# Fitting a minibinder to carboxymuconolactone decarboxylase

This site on carboxymuconolactone decarboxylase from Mycobacteriaceae mixes nonpolar side chains with charged groups and exposed backbone. A binder has to cover the greasy patches while offering partners to any polar groups it takes away from water.

Target sequence: MLPPLPAEDWDDAARDALASVVPPERRDADGVGNALGVLVRHPELARHFLQFNNYLQRDSLLPERIRELVILRTAYRAGCVYEWGHHAAMGLLAGLTVDDVESARSGSAADEFDQTVLDATDELVAGAQLSPETWTRLGRWLDDRQRMDLMFTVGGYLTLAMALNTFEVQLEEGAGRPEFYAPVGTAR

Starting minibinder, 90 residues: MSEKKQLRYLRRILRRFKEVSKKQKEPNLEAAALSQKLIEASYGMTFEEAIKEAGKIFDKHLDKVEDPGARQTLKTAFNGLKDGTAGLIP

This is the structural model for those sequences.
Amino acid sequence: MLPPLPAEDWDDAARDALASVVPPERRDADGVGNALGVLVRHPELARHFLQFNNYLQRDSLLPERIRELVILRTAYRAGCVYEWGHHAAMGLLAGLTVDDVESARSGSAADEFDQTVLDATDELVAGAQLSPETWTRLGRWLDDRQRMDLMFTVGGYLTLAMALNTFEVQLEEGAGRPEFYAPVGTAR
Amino acid sequence: MSEKKQLRYLRRILRRFKEVSKKQKEPNLEAAALSQKLIEASYGMTFEEAIKEAGKIFDKHLDKVEDPGARQTLKTAFNGLKDGTAGLIP
């Protein structure tokens, strides 16, 4: 377990690592959540990773609801309670319904596009490769760059999940709770 | 986050809360009606005004959402928007 950087250990390097994502007045132990607080223990890594993460969240060519659907399915498949709890809420902000969030947990959606997104995510998590069939199906809705953004969103959130799970990063008070999730790992 | 985006996100949260309140086993039609009324009124409000009114609805009715997962997700979404922390999550 690797806890968030203690307030007394924050320095300019830790604060500067957050420049792409956190306004200056919140760059301290009380202003950030547990994930950012752990990442700043390694400021150079955090700076680069958070620039990439910022692209995925703010500048992606995916429709924002699709971005969150991908993240939620990735979090579920990786058993990352931290990502799931926060991104369930962010999914609602991005336009997912509560039923859409449940679809990300179960892997089944009524909408054909949503189902294809869930299937693509599962293939990437399981085998690190889209089949030609799934690549082509996604193309009915997404152009080449959007499909690249989907693939890199899965990879980016798997990378983050590996760290959050390994460090045992806890949800902050008031975030999603484990009883909402199915058992950790692959769906039963 | 611009005020227009904040209000758009708040309307989405209210719409999801309305849907959950109407569809659960014991519907909360008061919460659904208040949510719809605030969605409509929000087009003439600042974000500060709208979020305060949404807080009154949630203070009274959020604990009546039957599904624990939906209840917690709505709470996290509302607090993240209210506190300005939603954009600070990786």

Structures and outcomes alike come from computation, with no assay behind them. Each candidate carries one substitution in the binder and is compared with the template, the best design so far.

## Helix 1 and the C-terminus

Q: Would Arg12Thr disrupt binding to the target?

A: Yes, binding is predicted to suffer. In helix 1, binder Arg12 forms a salt bridge with target Glu64 and a hydrogen bond to the backbone of target Leu93. Short, neutral threonine makes neither and only grazes target Leu92, which probably explains the decline. Binder Tyr9 also loses its hydrogen bond to Glu64, and binder Leu74 its contact with Leu92.

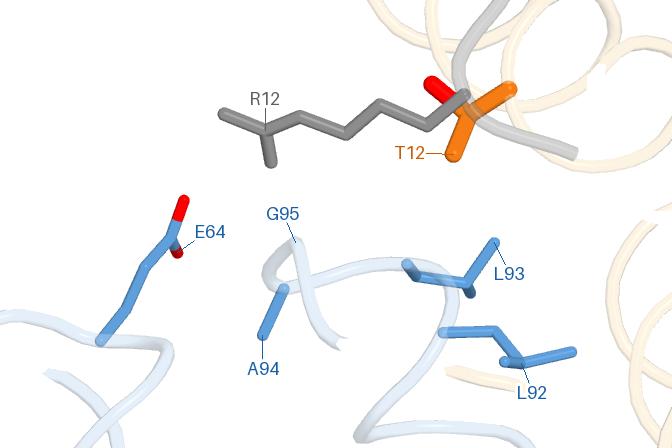
Arg12Thr, with the old side chain gray, the new one orange, and target Glu64 and Leu92 through Gly95 blue. In every panel, a dashed line is a polar contact in that particular model; the description keeps to bonds found in a majority of the models.

Q: Would the Pro90Tyr candidate outcompete the template for the target?

A: No, it is predicted to lose badly. Pro90, the binder's last residue, nestles against target Ala35, Leu36 and Leu160, while its backbone hydrogen-bonds to target Gln57 and His87. Tyrosine may be too bulky for this niche, but the candidate cannot be placed reliably, so no contacts confirm that.

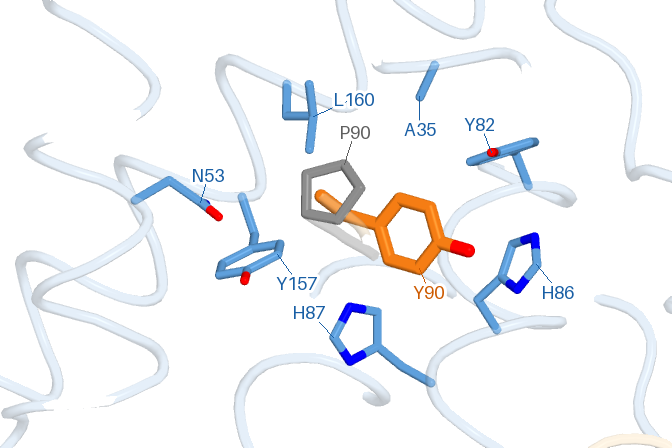
Pro90Tyr among target residues including Ala35, His87 and Leu160.

Q: Briefly, what is the expected effect of Arg12Pro on binding?

A: It is expected to diminish binding greatly. Proline cannot reproduce arginine's bonds to target Glu64 and Leu93, and its missing amide hydrogen may unsettle helix 1. This is inference from chemistry, since the modelled arrangement is uncertain.

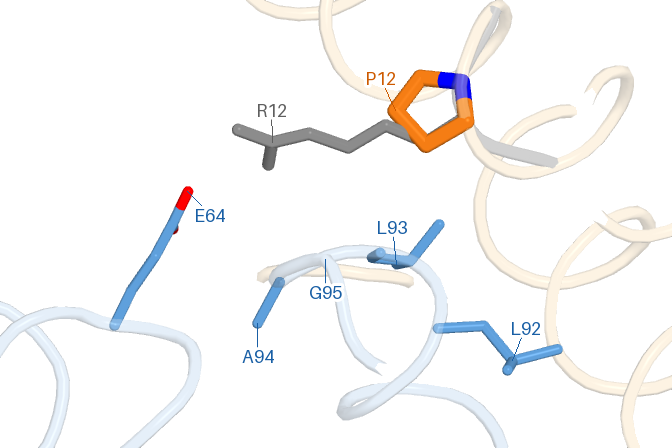
Arg12Pro laid onto the template's pose, beside target Glu64 and Leu92 through Gly95.

Q: Is Ile13Leu worth making in the binder?

A: Probably, yes: a large gain in binding is predicted. Both isomers rest on target Leu93, but the surroundings adjust. Binder Tyr9, Arg16 and Ala77 gain packing against target Glu64, Leu92 and Leu93, respectively. Meanwhile Arg16 gives up its hydrogen bonds to the target backbone at Gly95 and Leu96, and binder Leu88 leaves target Val22. Leucine branches farther from the backbone and favors helices more, which may let helix 1 settle better. This candidate becomes the template.

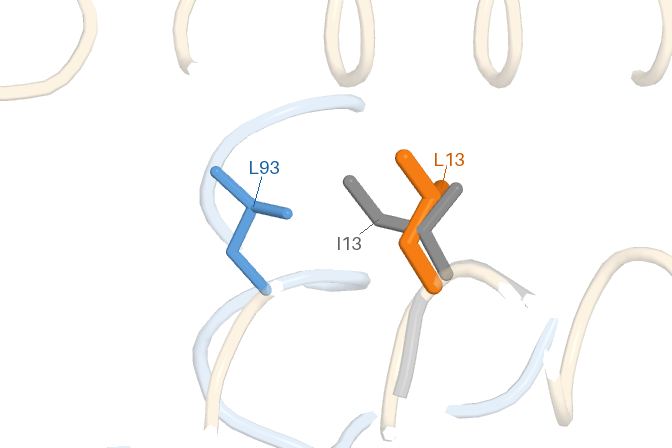
Ile13Leu beside target Leu93.

## Helix 4, the tail and the flanks of helix 1

Q: True or false: Leu74Tyr would outperform the template in binding the target.

A: False, it is predicted to underperform. Leu74, in binder helix 4, lies against target Leu92. Tyrosine keeps that contact and reaches target Val98, but binder Val20 loses Val98, and binder Arg16 trades Leu92 for a hydrogen bond to target Gly95. The larger ring may crowd its helix 1 neighbors.

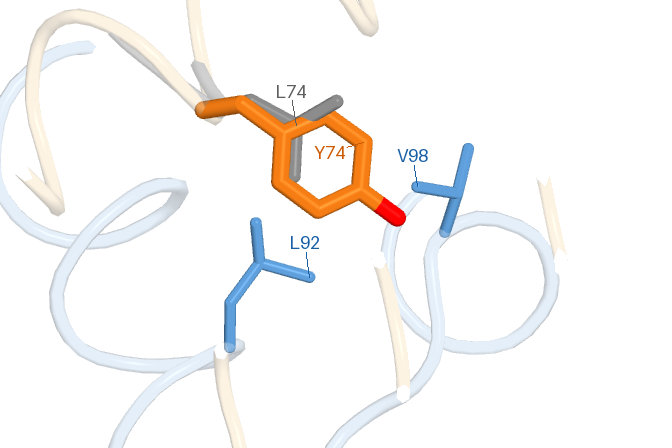
Leu74Tyr with target Leu92 and Val98.

Q: Would Gly87Gln disrupt binding to the target?

A: No, modelled binding looks undisturbed. This position in the binder's tail hydrogen-bonds to target Arg58 through its backbone, as glutamine still does, so the side chain seems to matter little.

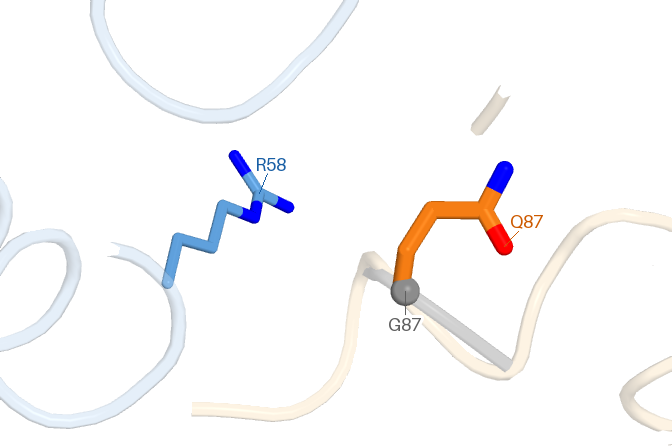
Gly87Gln beside target Arg58.

Q: Would the Tyr9Phe candidate outcompete the template?

A: No, it would be expected to lose. Phenylalanine preserves this helix 1 position's contact with target Leu93 but neither hydrogen-bonds to nor leans on target Glu64. Only a hydroxyl is removed, which suggests that its bond to the carboxylate is valuable.

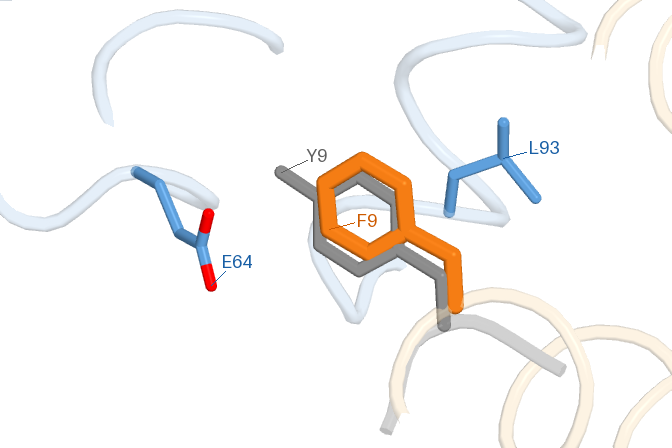
Tyr9Phe with target Glu64 and Leu93.

Q: In short, what should Glu19Asp do to binding?

A: It is expected to have little effect. Glu19, in binder helix 1, only brushes target Thr97, and the shorter aspartate holds no lasting contact. There is apparently little to lose.

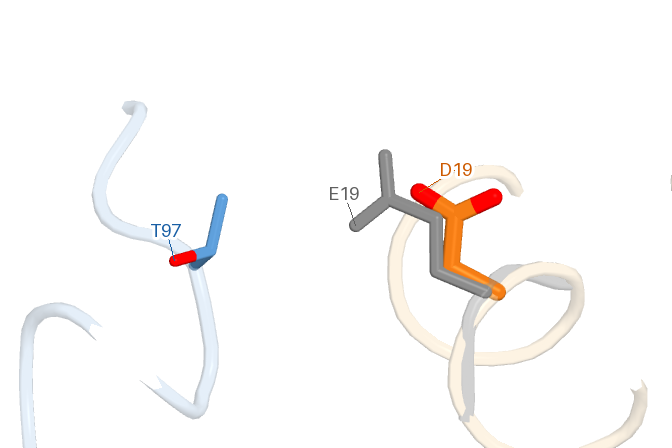
Glu19Asp near target Thr97.

Q: Consider Gln72Tyr. Is it worth it?

A: Probably not; binding is predicted to fall sharply. Gln72, in binder helix 4, hydrogen-bonds to the backbone of target Gly174 and touches target Gly176. Tyrosine instead meets target His86, Glu172 and Ala175, and the binder shifts. Despite new contacts with Gly174, binder Tyr9 lets go of target Glu64, and binder Arg12 loses its hydrogen bond to target Leu93. Accommodating the ring seems to pull helix 1 out of place.

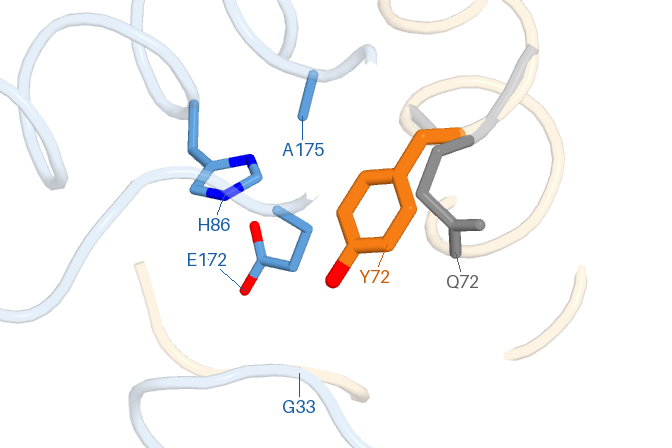
Gln72Tyr, with the old binder laid onto the new pose, near target His86, Glu172 and Ala175.

## Charged contacts and nonpolar patches

Q: True or false: Arg12Leu would bind the target better than the template does.

A: False, its predicted binding is far weaker. Arginine's salt bridge to target Glu64 and hydrogen bond to target Leu93 disappear, and leucine merely skims target Leu92 through Gly95. Since leucine suits helices well, the missing charge and reach are the likelier cause.

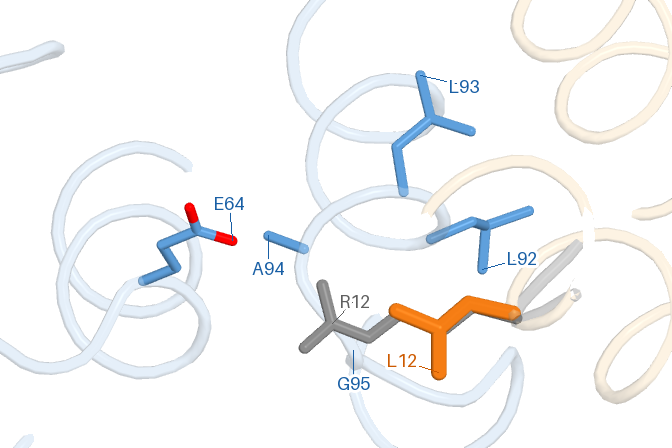
Arg12Leu with target Glu64 and Leu92 through Gly95.

Q: Would Pro90Ile disrupt binding?

A: No, computed binding is about the same. Isoleucine retains the packing against target Ala35, Leu36 and Leu160 and the backbone hydrogen bond to target His87. It also touches target Leu50 and Asn53 and bonds through its backbone to target Tyr157, without evident benefit. The niche seems to accept a modest aliphatic group more readily than tyrosine's ring.

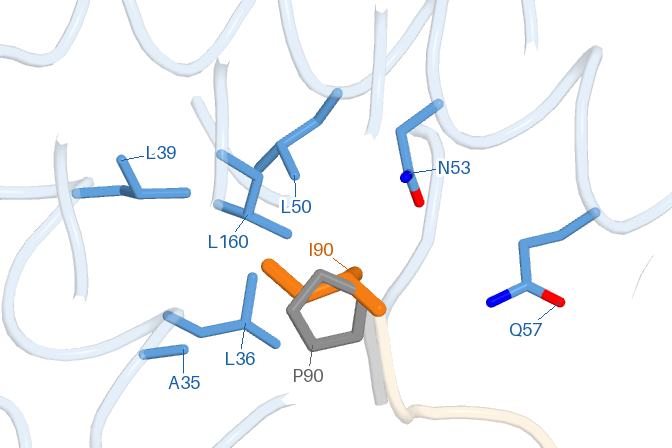
Pro90Ile among target residues including Ala35, Leu36, Leu50, Asn53 and Leu160.

Q: Would the Pro68Ile candidate outcompete the template?

A: Plausibly not; the prediction has them evenly matched. Pro68, in binder helix 4, touches target Phe180, whereas isoleucine finds no consistent partner. That contact appears dispensable.

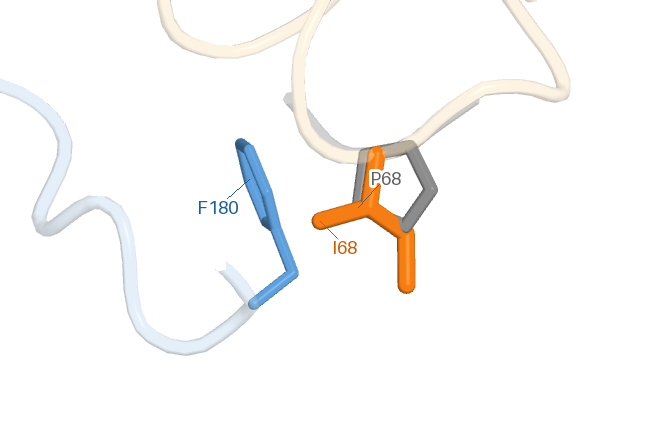
Pro68Ile near target Phe180.

Q: What is the expected effect of Tyr9His on binding?

A: It is expected to diminish binding. Like phenylalanine, histidine stays on target Leu93 but loses target Glu64. It can donate a hydrogen bond, yet probably falls short of where tyrosine's hydroxyl reaches.

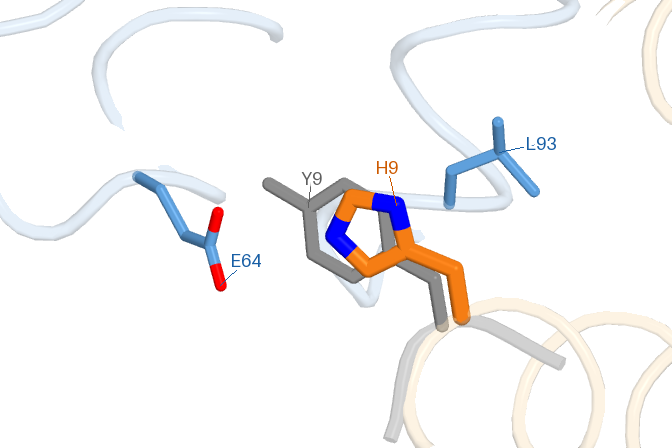
Tyr9His with target Glu64 and Leu93.

## Backbone contacts and the target's loops

Q: Would Asp83Ala be worthwhile?

A: Not for binding; no real change is expected. This residue in binder helix 4 hydrogen-bonds to target Arg26 through its backbone. Alanine does the same, so the negative charge appears unnecessary.

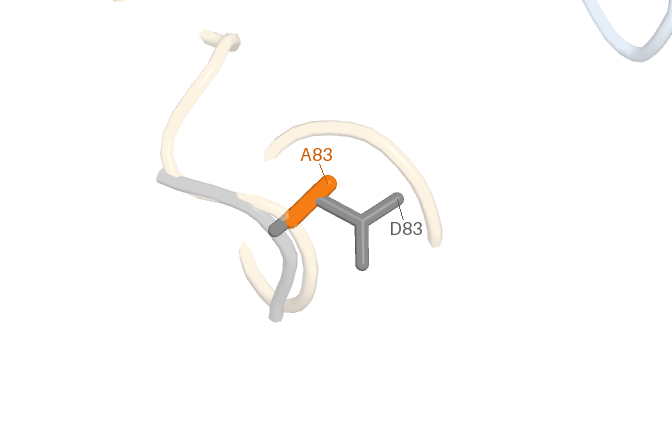
Asp83Ala, with no target residue close enough to be drawn.

Q: True or false: Arg16Asn would outperform the template in binding the target.

A: True, it is predicted to do so. In the template, Arg16 of binder helix 1 lies against target Leu92 and Thr97 without hydrogen-bonding to the target. Asparagine gives up Leu92, keeps Thr97 and bonds to the backbone of target Leu96 and Val98. Its short amide, both donor and acceptor, seems well matched to that stretch. This candidate, which retains Ile13Leu, becomes the template.

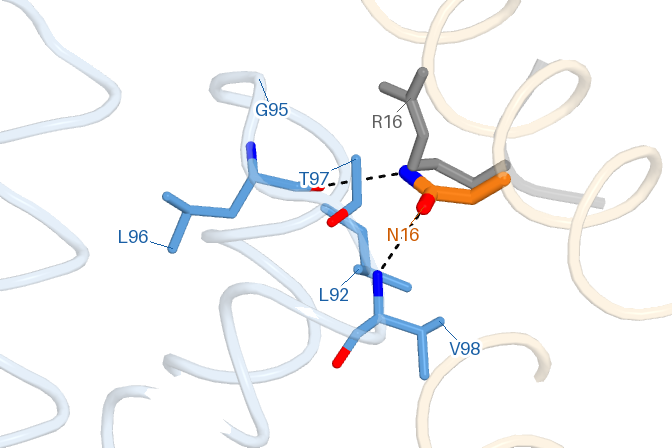
Arg16Asn with target Leu92 and Gly95 through Val98.

Q: Would Lys25Pro disrupt binding to the target?

A: No, binding looks undisturbed in the prediction. Neither residue keeps in contact with the target, and a binder loop probably accommodates proline more easily than a helix would.

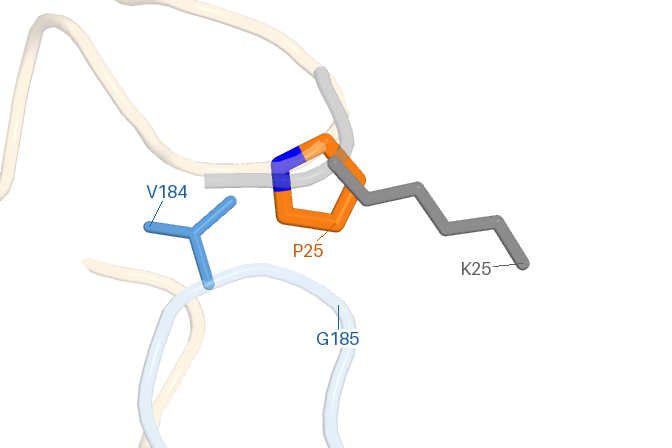
Lys25Pro with target Val184 and Gly185.

Q: Would the Gln72Ile candidate outcompete the template?

A: Plausibly not; a tie is predicted. In this template binder Gln72 simply rests on target Gly176. Isoleucine does too and adds target Phe180 and Tyr181, while binder Pro68 loses its current partner, target Glu179. The tie suggests that tyrosine's trouble here is size or shape, more than the loss of the amide.

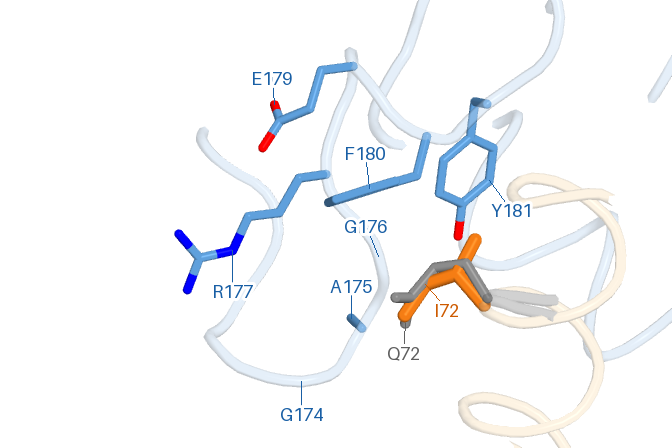
Gln72Ile beside target residues including Gly176, Glu179, Phe180 and Tyr181.

## The interface as a whole

The best design overall is Ile13Leu/Arg16Asn. Its interface is modelled with confidence, and it is predicted to bind far better than the start.

Its sequence: MSEKKQLRYLRRLLRNFKEVSKKQKEPNLEAAALSQKLIEASYGMTFEEAIKEAGKIFDKHLDKVEDPGARQTLKTAFNGLKDGTAGLIP

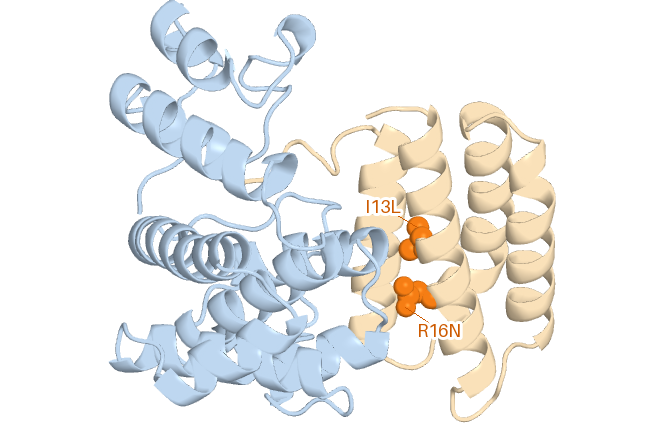
The final complex, with the target pale blue, the binder pale orange and the side chains that differ from the start as orange spheres.

On binder helix 1, the predictions favor long polar side chains facing target Glu64: Tyr9 with its hydroxyl and Arg12 with its positive charge. They prefer leucine to isoleucine at position 13, against target Leu93, and a short amide at position 16, against the backbone of target Leu96 and Val98.

Elsewhere in the binder, they favor leucine at 74 against target Leu92, a moderate size such as glutamine or isoleucine at 72, and a compact nonpolar residue, proline or isoleucine, at 90. Binder positions 19, 25, 68, 83 and 87, whose contacts are marginal, absent or made through the backbone, tolerate the substitutions tried. The predictions argue against giving up the bonds to target Glu64, putting proline at binder position 12, or placing bulky tyrosine at 72, 74 or 90.